Fitting a nanobody to a DUF2846 domain-containing protein

A protein surface that mixes charged side chains, nonpolar groups and exposed backbone poses a chemical problem: a binder must cover the nonpolar parts while replacing the hydrogen bonds that polar groups lose when water is displaced. The target here, a DUF2846 domain-containing protein from Corallincola, offered such a surface across its strands and loops. All structures and binding effects were computed rather than measured, and may be mistaken.

Target sequence, possibly one domain of the protein: MKYLILLLASLTSLVACKSNDLPEGAECGRVSIFMKPPEPQGLYPVQIDRIDDRAVVKSGAYVLEPGVYLVKTYEIITDPRLKLPGRDRGTSKRIEIKVEANKRYHVAAKFIPEKRYSKRNEYWEPVVWQVTDEPCGS

Starting nanobody: QVQLVESGGGLVQVGGSLRLSCVVSGSIGSKYAMGWYRQAPGKRREMVADITSDGDTLYAGSVKGRFTISRDNAKKTSYLQMNNVKPEDTGVYYCRLLDGGAYWGQGTQVTVSS

Here is the predicted structure of the unmutated complex.
């Protein structure tokens, strides 16, 4: 069947290229969420759910070949002083990241105080708040 | 439904040039990335060139300085200009659109003969 052949080819290619299990010698960069974002700058943790609309296993960082990626995130803001609503917070947001070799991209949620009571999850957006050098293979 | 159609592949002599095109049809968002990937027989698909929604570019080290990615947003088209081609550039070239998820074209064969 034409559709079955196309599906098999797509699954094989995508699984091999986008996991933390890159072949030896491949160039790489990292998208990272493990470093605590600086709260005085309005930055808070996120969880990564998907990369290029493929579900990922929870991790503090993802090793990727150089390329452009859509990283789908959820905010993990636990500070009660922000008085966020207890519901309607589950909406994910995407950030486009150009991943270069030998770099680590630190992702966080930027809090938007003017939109604290938003029904549409508008009180935050994902950002890369720091880019650090990190050789592939280190 | 989004569809990507590549064209411009074929046979090219070592040191020659070829231009690939990828036309997007269907409903897509206002911000999307585009790219070109290739797959040689027995090898996995690899990035050749990517271009962000804002027009910023990224190239594989093996093609930098020889290939140029560009886009025409009014025509929903990306181009890959391949100059000074080498035998290792032989493979199937796939257009990729990134708009929430990844969409792939059917591929176009490029064969570099010496």
């Amino acid at each position: 069947m034409k559709y079955l052949i196309l599906l098999l080819a797509s699954l094989t290619s995508l699984v091999a290229c986008k996991s933390n299990d890159l072949p030896e010698g491949a160039e790489c960069g990292r998208v990272s969420i493990f470093m605590k974002p600086p709260e005085p700058q309005g930055l808070y943790p996120v969880q990564i759910d998907r990369i290029d609309d493929r579900a990922v296993v929870k991790s503090g960082a993802y090793v990727l070949e150089p390329g452009v990626y859509l990283v789908k995130t959820y905010e993990i803001i636990t500070d009660p002083r922000l008085k966020l609503p207890g519901r309607d917070r589950g909406t994910s947001k995407r950030i486009e990241i150009k991943v270069e070799a030998n770099k680590r991209y630190h992702v966080a949620a930027k809090f938007i105080p003017e939109k604290r009571y938003s029904k549409r999850n508008e009180y935050w957006e994902p950002v890369v708040w720091q880019v650090t050098d990190e050789p592939c293979g280190s | 439904q989004v569809q990507l159609v590549e064209s411009g592949g074929g046979l090219v002599q070592v040191g020659g040039s070829l231009r690939l095109s990828c036309v997007v049809s269907g409903s897509i968002g206002s911000k999307y990335a585009m790219g070109w990937y290739r797959q040689a027989p027995g090898k996995r698909r690899e990035m050749v060139a990517d271009i962000t929604s804002d027009g910023d570019t990224l190239y594989a080290g093996s093609v930098k300085g020889r290939f140029t990615i560009s886009r025409d947003n009014a025509k929903k088209t990306s181009y890959l200009q391949m100059n000074n081609v080498k035998p290792e550039d032989t493979g199937v070239y796939y257009c990729r659109l990134l708009d929430g998820g990844a969409y792939w074209g059917q591929g176009t064969q490029v064969t570099v003969s010496s």

Residues were numbered sequentially along each chain, not by an antibody scheme. In the starting model, the binder's framework residues R44 and M47 met target P23, E65 and P66. Its second binding loop, CDR2, lay against target P66, G67, V68, E96 and K98, while CDR3 reached target D52, V68, Y69 and L70. This design served as the first lead.

The first variant was Y32F+G100D. Binder Y32, in CDR1, had grazed target E96, and G100, in CDR3, had lain just within reach of target D52, D53, L70 and R94. Predicted binding was much weaker, and no reliable pose emerged. An aspartate beside two target aspartates may have been repelled, although the lost tyrosine hydroxyl could also have mattered.

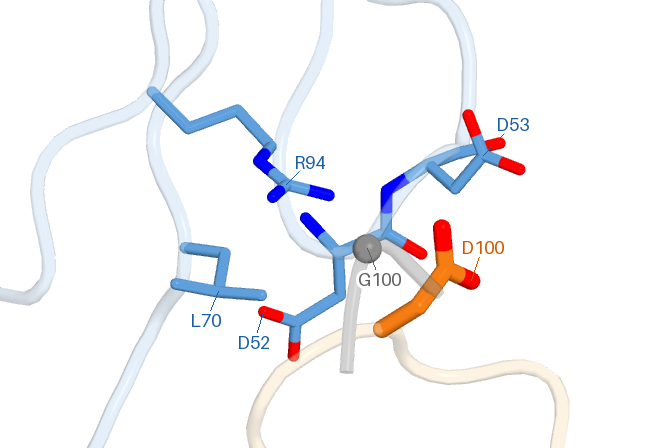
G100D overlaid on the lead's pose near target D52, D53, L70 and R94, with the old side chain gray, the new one orange and target residues blue. Each close-up shows one of several predicted models, with close polar atoms joined by dashes; only those that persist from model to model count as bonds in the text.

A33R+T57E changed two other lightly engaged binder residues, A33 in CDR1 near target V68 and E96, and T57 in CDR2 near target K98. Predicted affinity fell sharply. The complex could not be modelled confidently, even though each new charge had an opposite charge nearby. Arginine may have been too large for the space that alanine occupied.

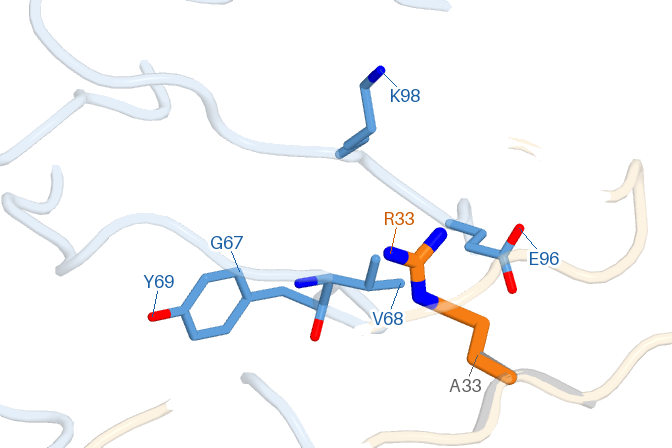
A33R overlaid on the lead's pose, with target G67, V68, Y69, E96 and K98.

In G29E+A102V, the CDR1 glycine had made no steady target contact, and the CDR3 alanine had only brushed target D52. The pair was predicted to improve binding and became the current lead. V102 packed against target D52 and D53 and formed a backbone hydrogen bond to D53. Binder R96 gained a salt bridge to target D52, while binder L98 lost its packing on target D52 and L70. Valine plausibly settled CDR3 against the acidic loop. E29 found no steady partner, but a contribution from it could not be excluded.

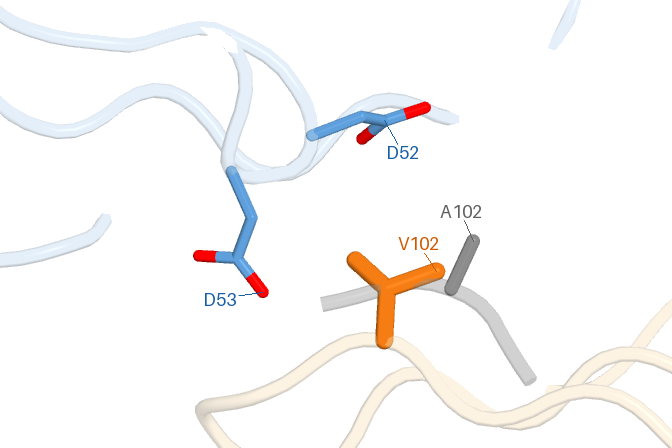
A102V beside target D52 and D53.

R96N+V102Y altered both CDR3 residues at that acidic loop. Binder R96 had paired with target D52 and hydrogen-bonded to the backbone of target V68, while V102 had rested on target D52 and D53. The mutations were predicted to impair binding severely, and the pose became uncertain. Asparagine lacks the charge and reach of arginine, and tyrosine may have crowded the loop.

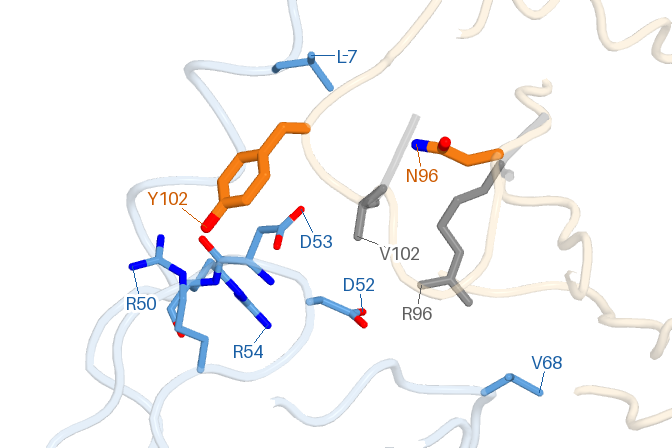
R96N+V102Y placed on the lead's pose, with target L7, R50, D52, D53, R54 and V68.

S53W+V102R replaced the same valine along with CDR2 residue S53, whose backbone and side chain had both hydrogen-bonded to target E96. Predicted binding was far weaker, with no dependable model of the complex. Tryptophan removed a hydroxyl well suited to a carboxylate, and either large side chain might have been hard to accommodate, despite arginine's favorable charge.

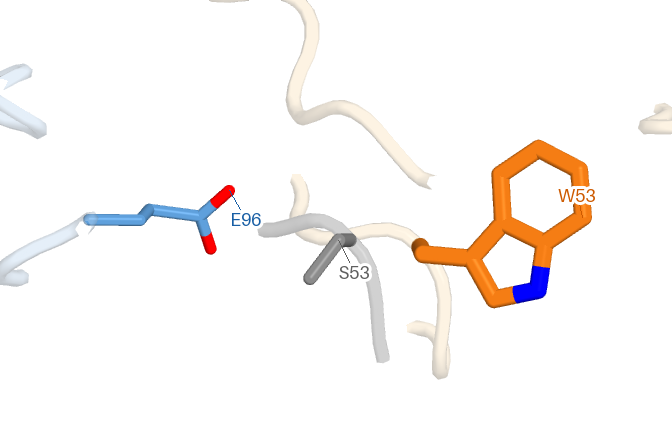
S53W placed on the lead's pose beside target E96.

Next came D50E+G101P. Binder D50, in CDR2, had packed against target V68 and hydrogen-bonded to its backbone, and G101, in CDR3, had skimmed target D53 and L70. Predicted affinity fell steeply, and the binder could not be placed with confidence. Glutamate's extra methylene may have spoiled a close fit, or proline may have forbidden a backbone shape that glycine allowed.

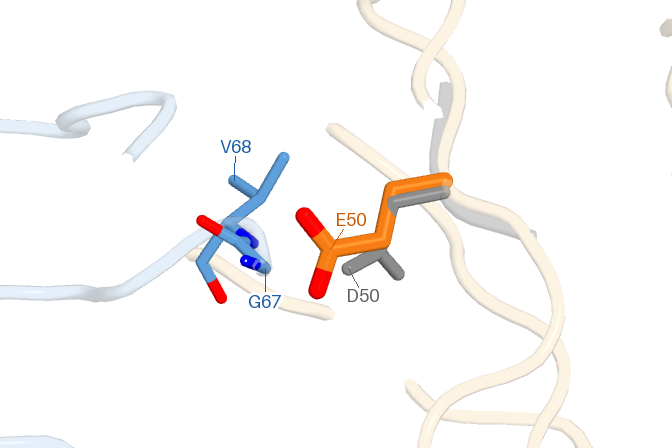
D50E superimposed on the lead's pose, with target G67 and V68.

D54G+D99S removed an aspartate each from CDR2 and CDR3, neither in steady contact with the target. Predicted binding was stronger, and this variant became the current lead, retaining G29E+A102V. Neither new residue made a steady contact, so direct interactions did not explain the gain. Shedding negative charge near a site bearing several carboxylates may have helped, as may a change in loop flexibility.

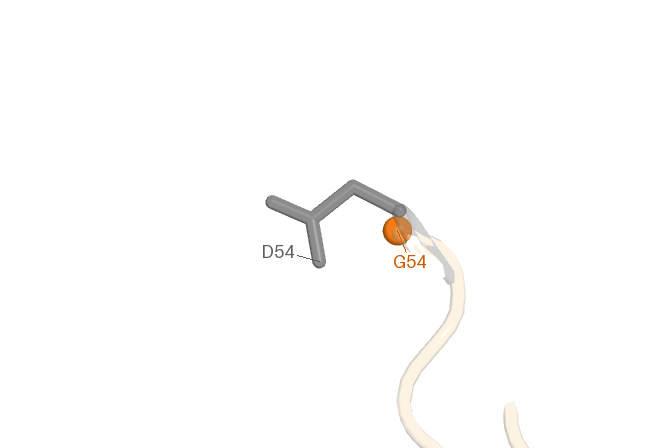
D54G, with no target residue close enough to be drawn.

L98F+G101P lay wholly within CDR3, where L98 had packed against target V68 and Y69 and G101 had lightly met target D53 and L70. The combination was predicted to weaken binding greatly and gave no trustworthy pose. Proline at 101 had now appeared in two strongly disfavored variants, which cast suspicion on it, though the rigid phenyl ring might also have fitted poorly.

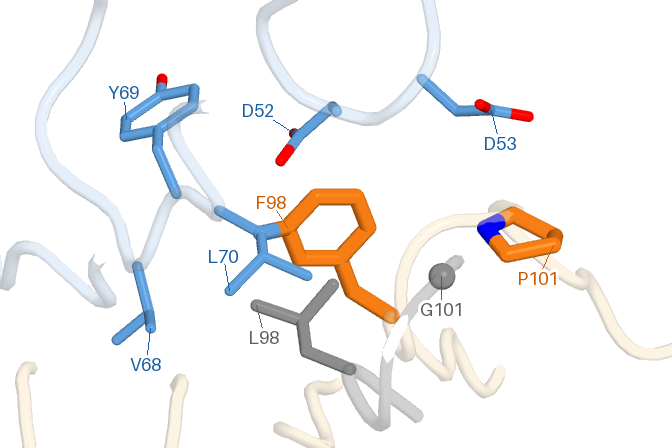
L98F+G101P with target D52, D53, V68, Y69 and L70.

S99N+V102A changed a serine with no steady contact and restored the original alanine at binder position 102. The valine had packed on target D52 and made a backbone hydrogen bond to D53. Predicted affinity fell. A102 only grazed target D52, N99 scarcely reached target R94, and binder G100 lost a backbone hydrogen bond that it made to R94 in the current lead. Gains elsewhere did not compensate: binder E29 formed a salt bridge with target R94, T52 packed on target V68, and the T57 backbone bonded to target K98. Together with the earlier gain, this suggested that valine mattered at 102, although neither comparison isolated it.

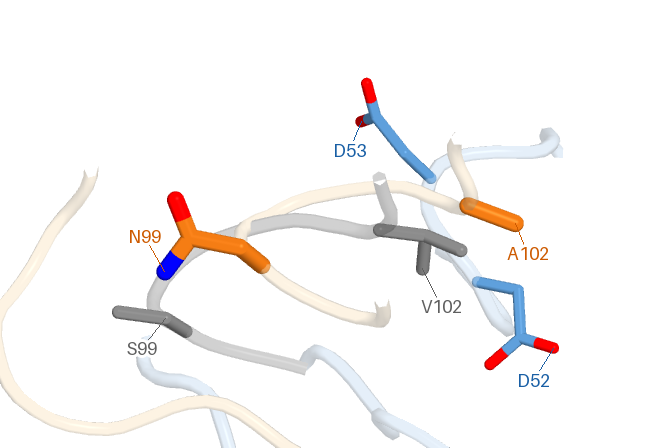
S99N+V102A with target D52 and D53.

A33I+R96F introduced two hydrophobic side chains. Binder A33 had sat at the edge of target V68 and E96, and R96 had linked target D52 with the V68 backbone. A large fall in predicted affinity followed, and the binding geometry was left unresolved. Phenylalanine could supply neither of arginine's polar interactions, and isoleucine, like arginine before it, may have overfilled position 33.

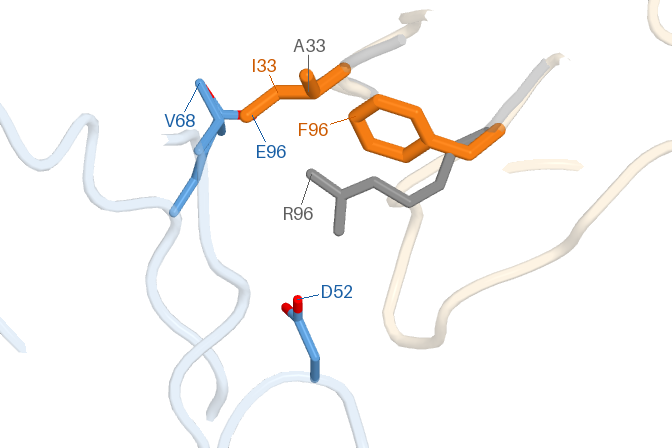
A33I+R96F overlaid on the lead's pose, with target D52, V68 and E96.

D50N+S53W revisited CDR2, where D50 had bonded to the backbone of target V68 and S53 to target E96. Predicted binding was much weaker. N50 still packed against V68 but lacked the hydrogen bond, and W53 kept only a glancing contact with E96. Binder L98 regained packing on target L70, evidently too little to compensate. The lost hydrogen bonds were the likely cause, and even an amide of nearly the same shape had not reproduced the aspartate's interaction.

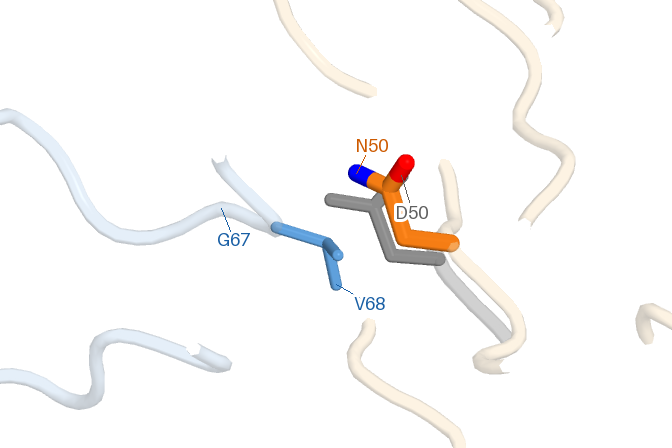
D50N beside target G67 and V68.

In S53E+G100V, the binder's serine had been hydrogen-bonded to target E96, and the glycine backbone to target R94. These mutations were predicted to impair binding heavily, and no convincing arrangement was found. Glutamate would have faced another carboxylate, while a branched valine may have distorted the stretch of CDR3 presented to R94.

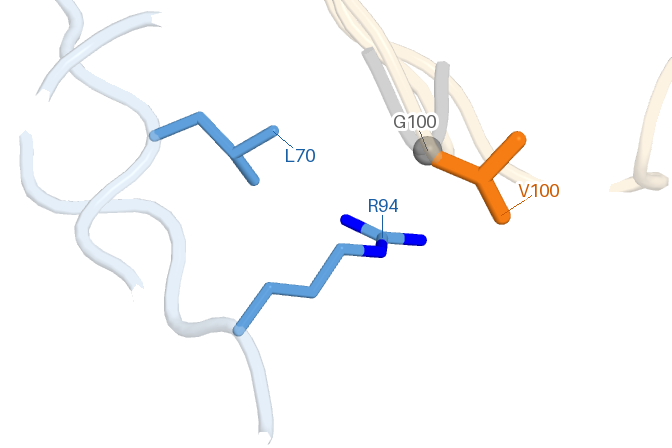
G100V near target L70 and R94.

L98R+G101I replaced the CDR3 leucine lying on target V68 and Y69 and the glycine bordering target D53 and L70. Predicted affinity dropped a long way. Yet the new contacts looked attractive: R98 formed a salt bridge with target D52, bonded to the V68 backbone and packed on V68 and L70. Binder I101 and V102 packed on target D53, and T52 on target V68. However, binder R96 lost its own hydrogen bond to V68. The new arginine may have competed for partners that were already satisfied, and isoleucine may have strained the loop.

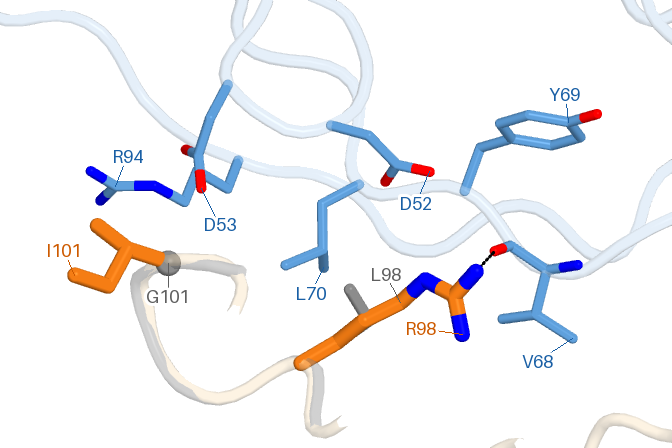
L98R+G101I with the earlier binder laid onto the new pose, showing target D52, D53, V68, Y69, L70 and R94.

T57S+G101L changed two peripheral binder residues, T57 near target K98 and G101 near target D53 and L70. The variant was predicted to weaken binding. Both replacements kept the same faint contacts, while framework R44 lost its packing on target P23. The local contacts offered little explanation, though leucine may have restricted CDR3 without earning any packing in return.

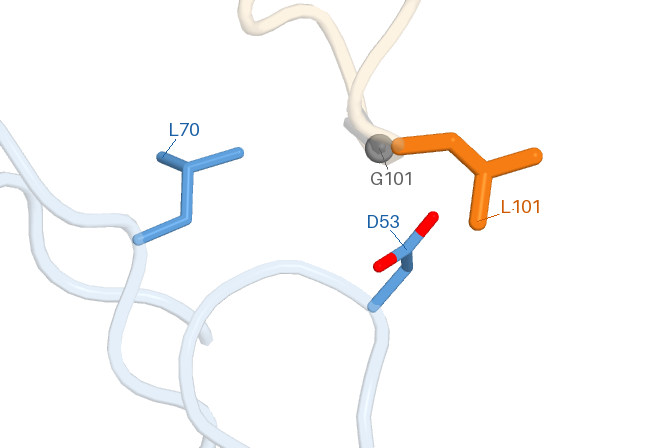
G101L near target D53 and L70.

T57Y+L58N altered neighbors in CDR2. T57 had brushed target K98, whereas L58 had packed against target P66, G67 and K98. Predicted binding was far weaker, and the model settled on no reliable pose. Asparagine was probably a poor substitute for leucine against a proline ring and the hydrocarbon stem of a lysine, although tyrosine's bulk could have shared the blame.

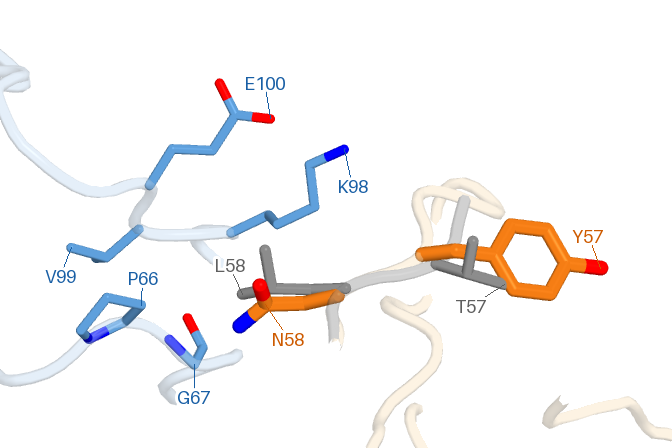
T57Y+L58N superimposed on the lead's pose, with target P66, G67, K98, V99 and E100.

The best design overall carried G29E+D54G+D99S+A102V. Its predicted binding was much stronger than that of the starting nanobody, and its interface was modelled with confidence.

Final sequence: QVQLVESGGGLVQVGGSLRLSCVVSGSIESKYAMGWYRQAPGKRREMVADITSGGDTLYAGSVKGRFTISRDNAKKTSYLQMNNVKPEDTGVYYCRLLSGGVYWGQGTQVTVSS

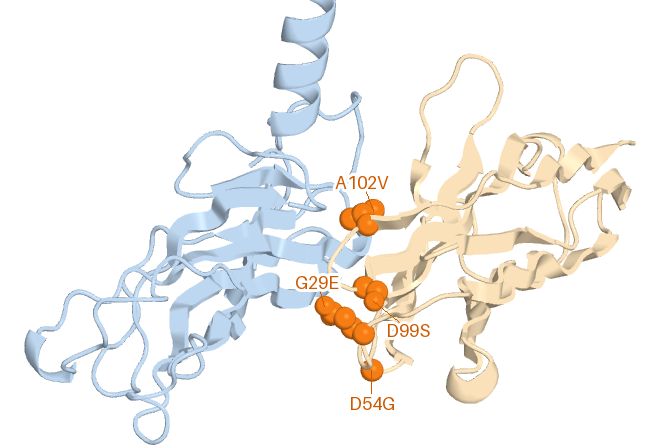
The whole final complex, with the target pale blue, the binder pale orange and the side chains that differ from the start as orange spheres.

Because mutations came in pairs, the preferences of single positions remained inferences. In CDR3, the predictions favored arginine at 96 to span target D52 and the V68 backbone, leucine at 98 to cover target V68 and Y69, and a compact valine at 102 against the acidic loop. They also favored glycines at 100 and 101, the former offering its backbone to target R94. In CDR2, they favored aspartate at 50 against target V68, a small hydroxyl side chain at 53 for target E96, and leucine at 58 on target P66, G67 and K98. Binder R44, paired with target E65, and T52, resting on target K98, also supported the interface but were never varied.

Away from the steady contacts, the predictions favored replacing the aspartates at binder positions 54 and 99 with small neutral residues. They disfavored variants that enlarged position 33, replaced the CDR3 glycines, put a very large side chain at 53 or 102, or added a second arginine at 98. Overall, they favored a binder that preserved its hydrogen bonds and added only modest bulk beside the target's acidic loop.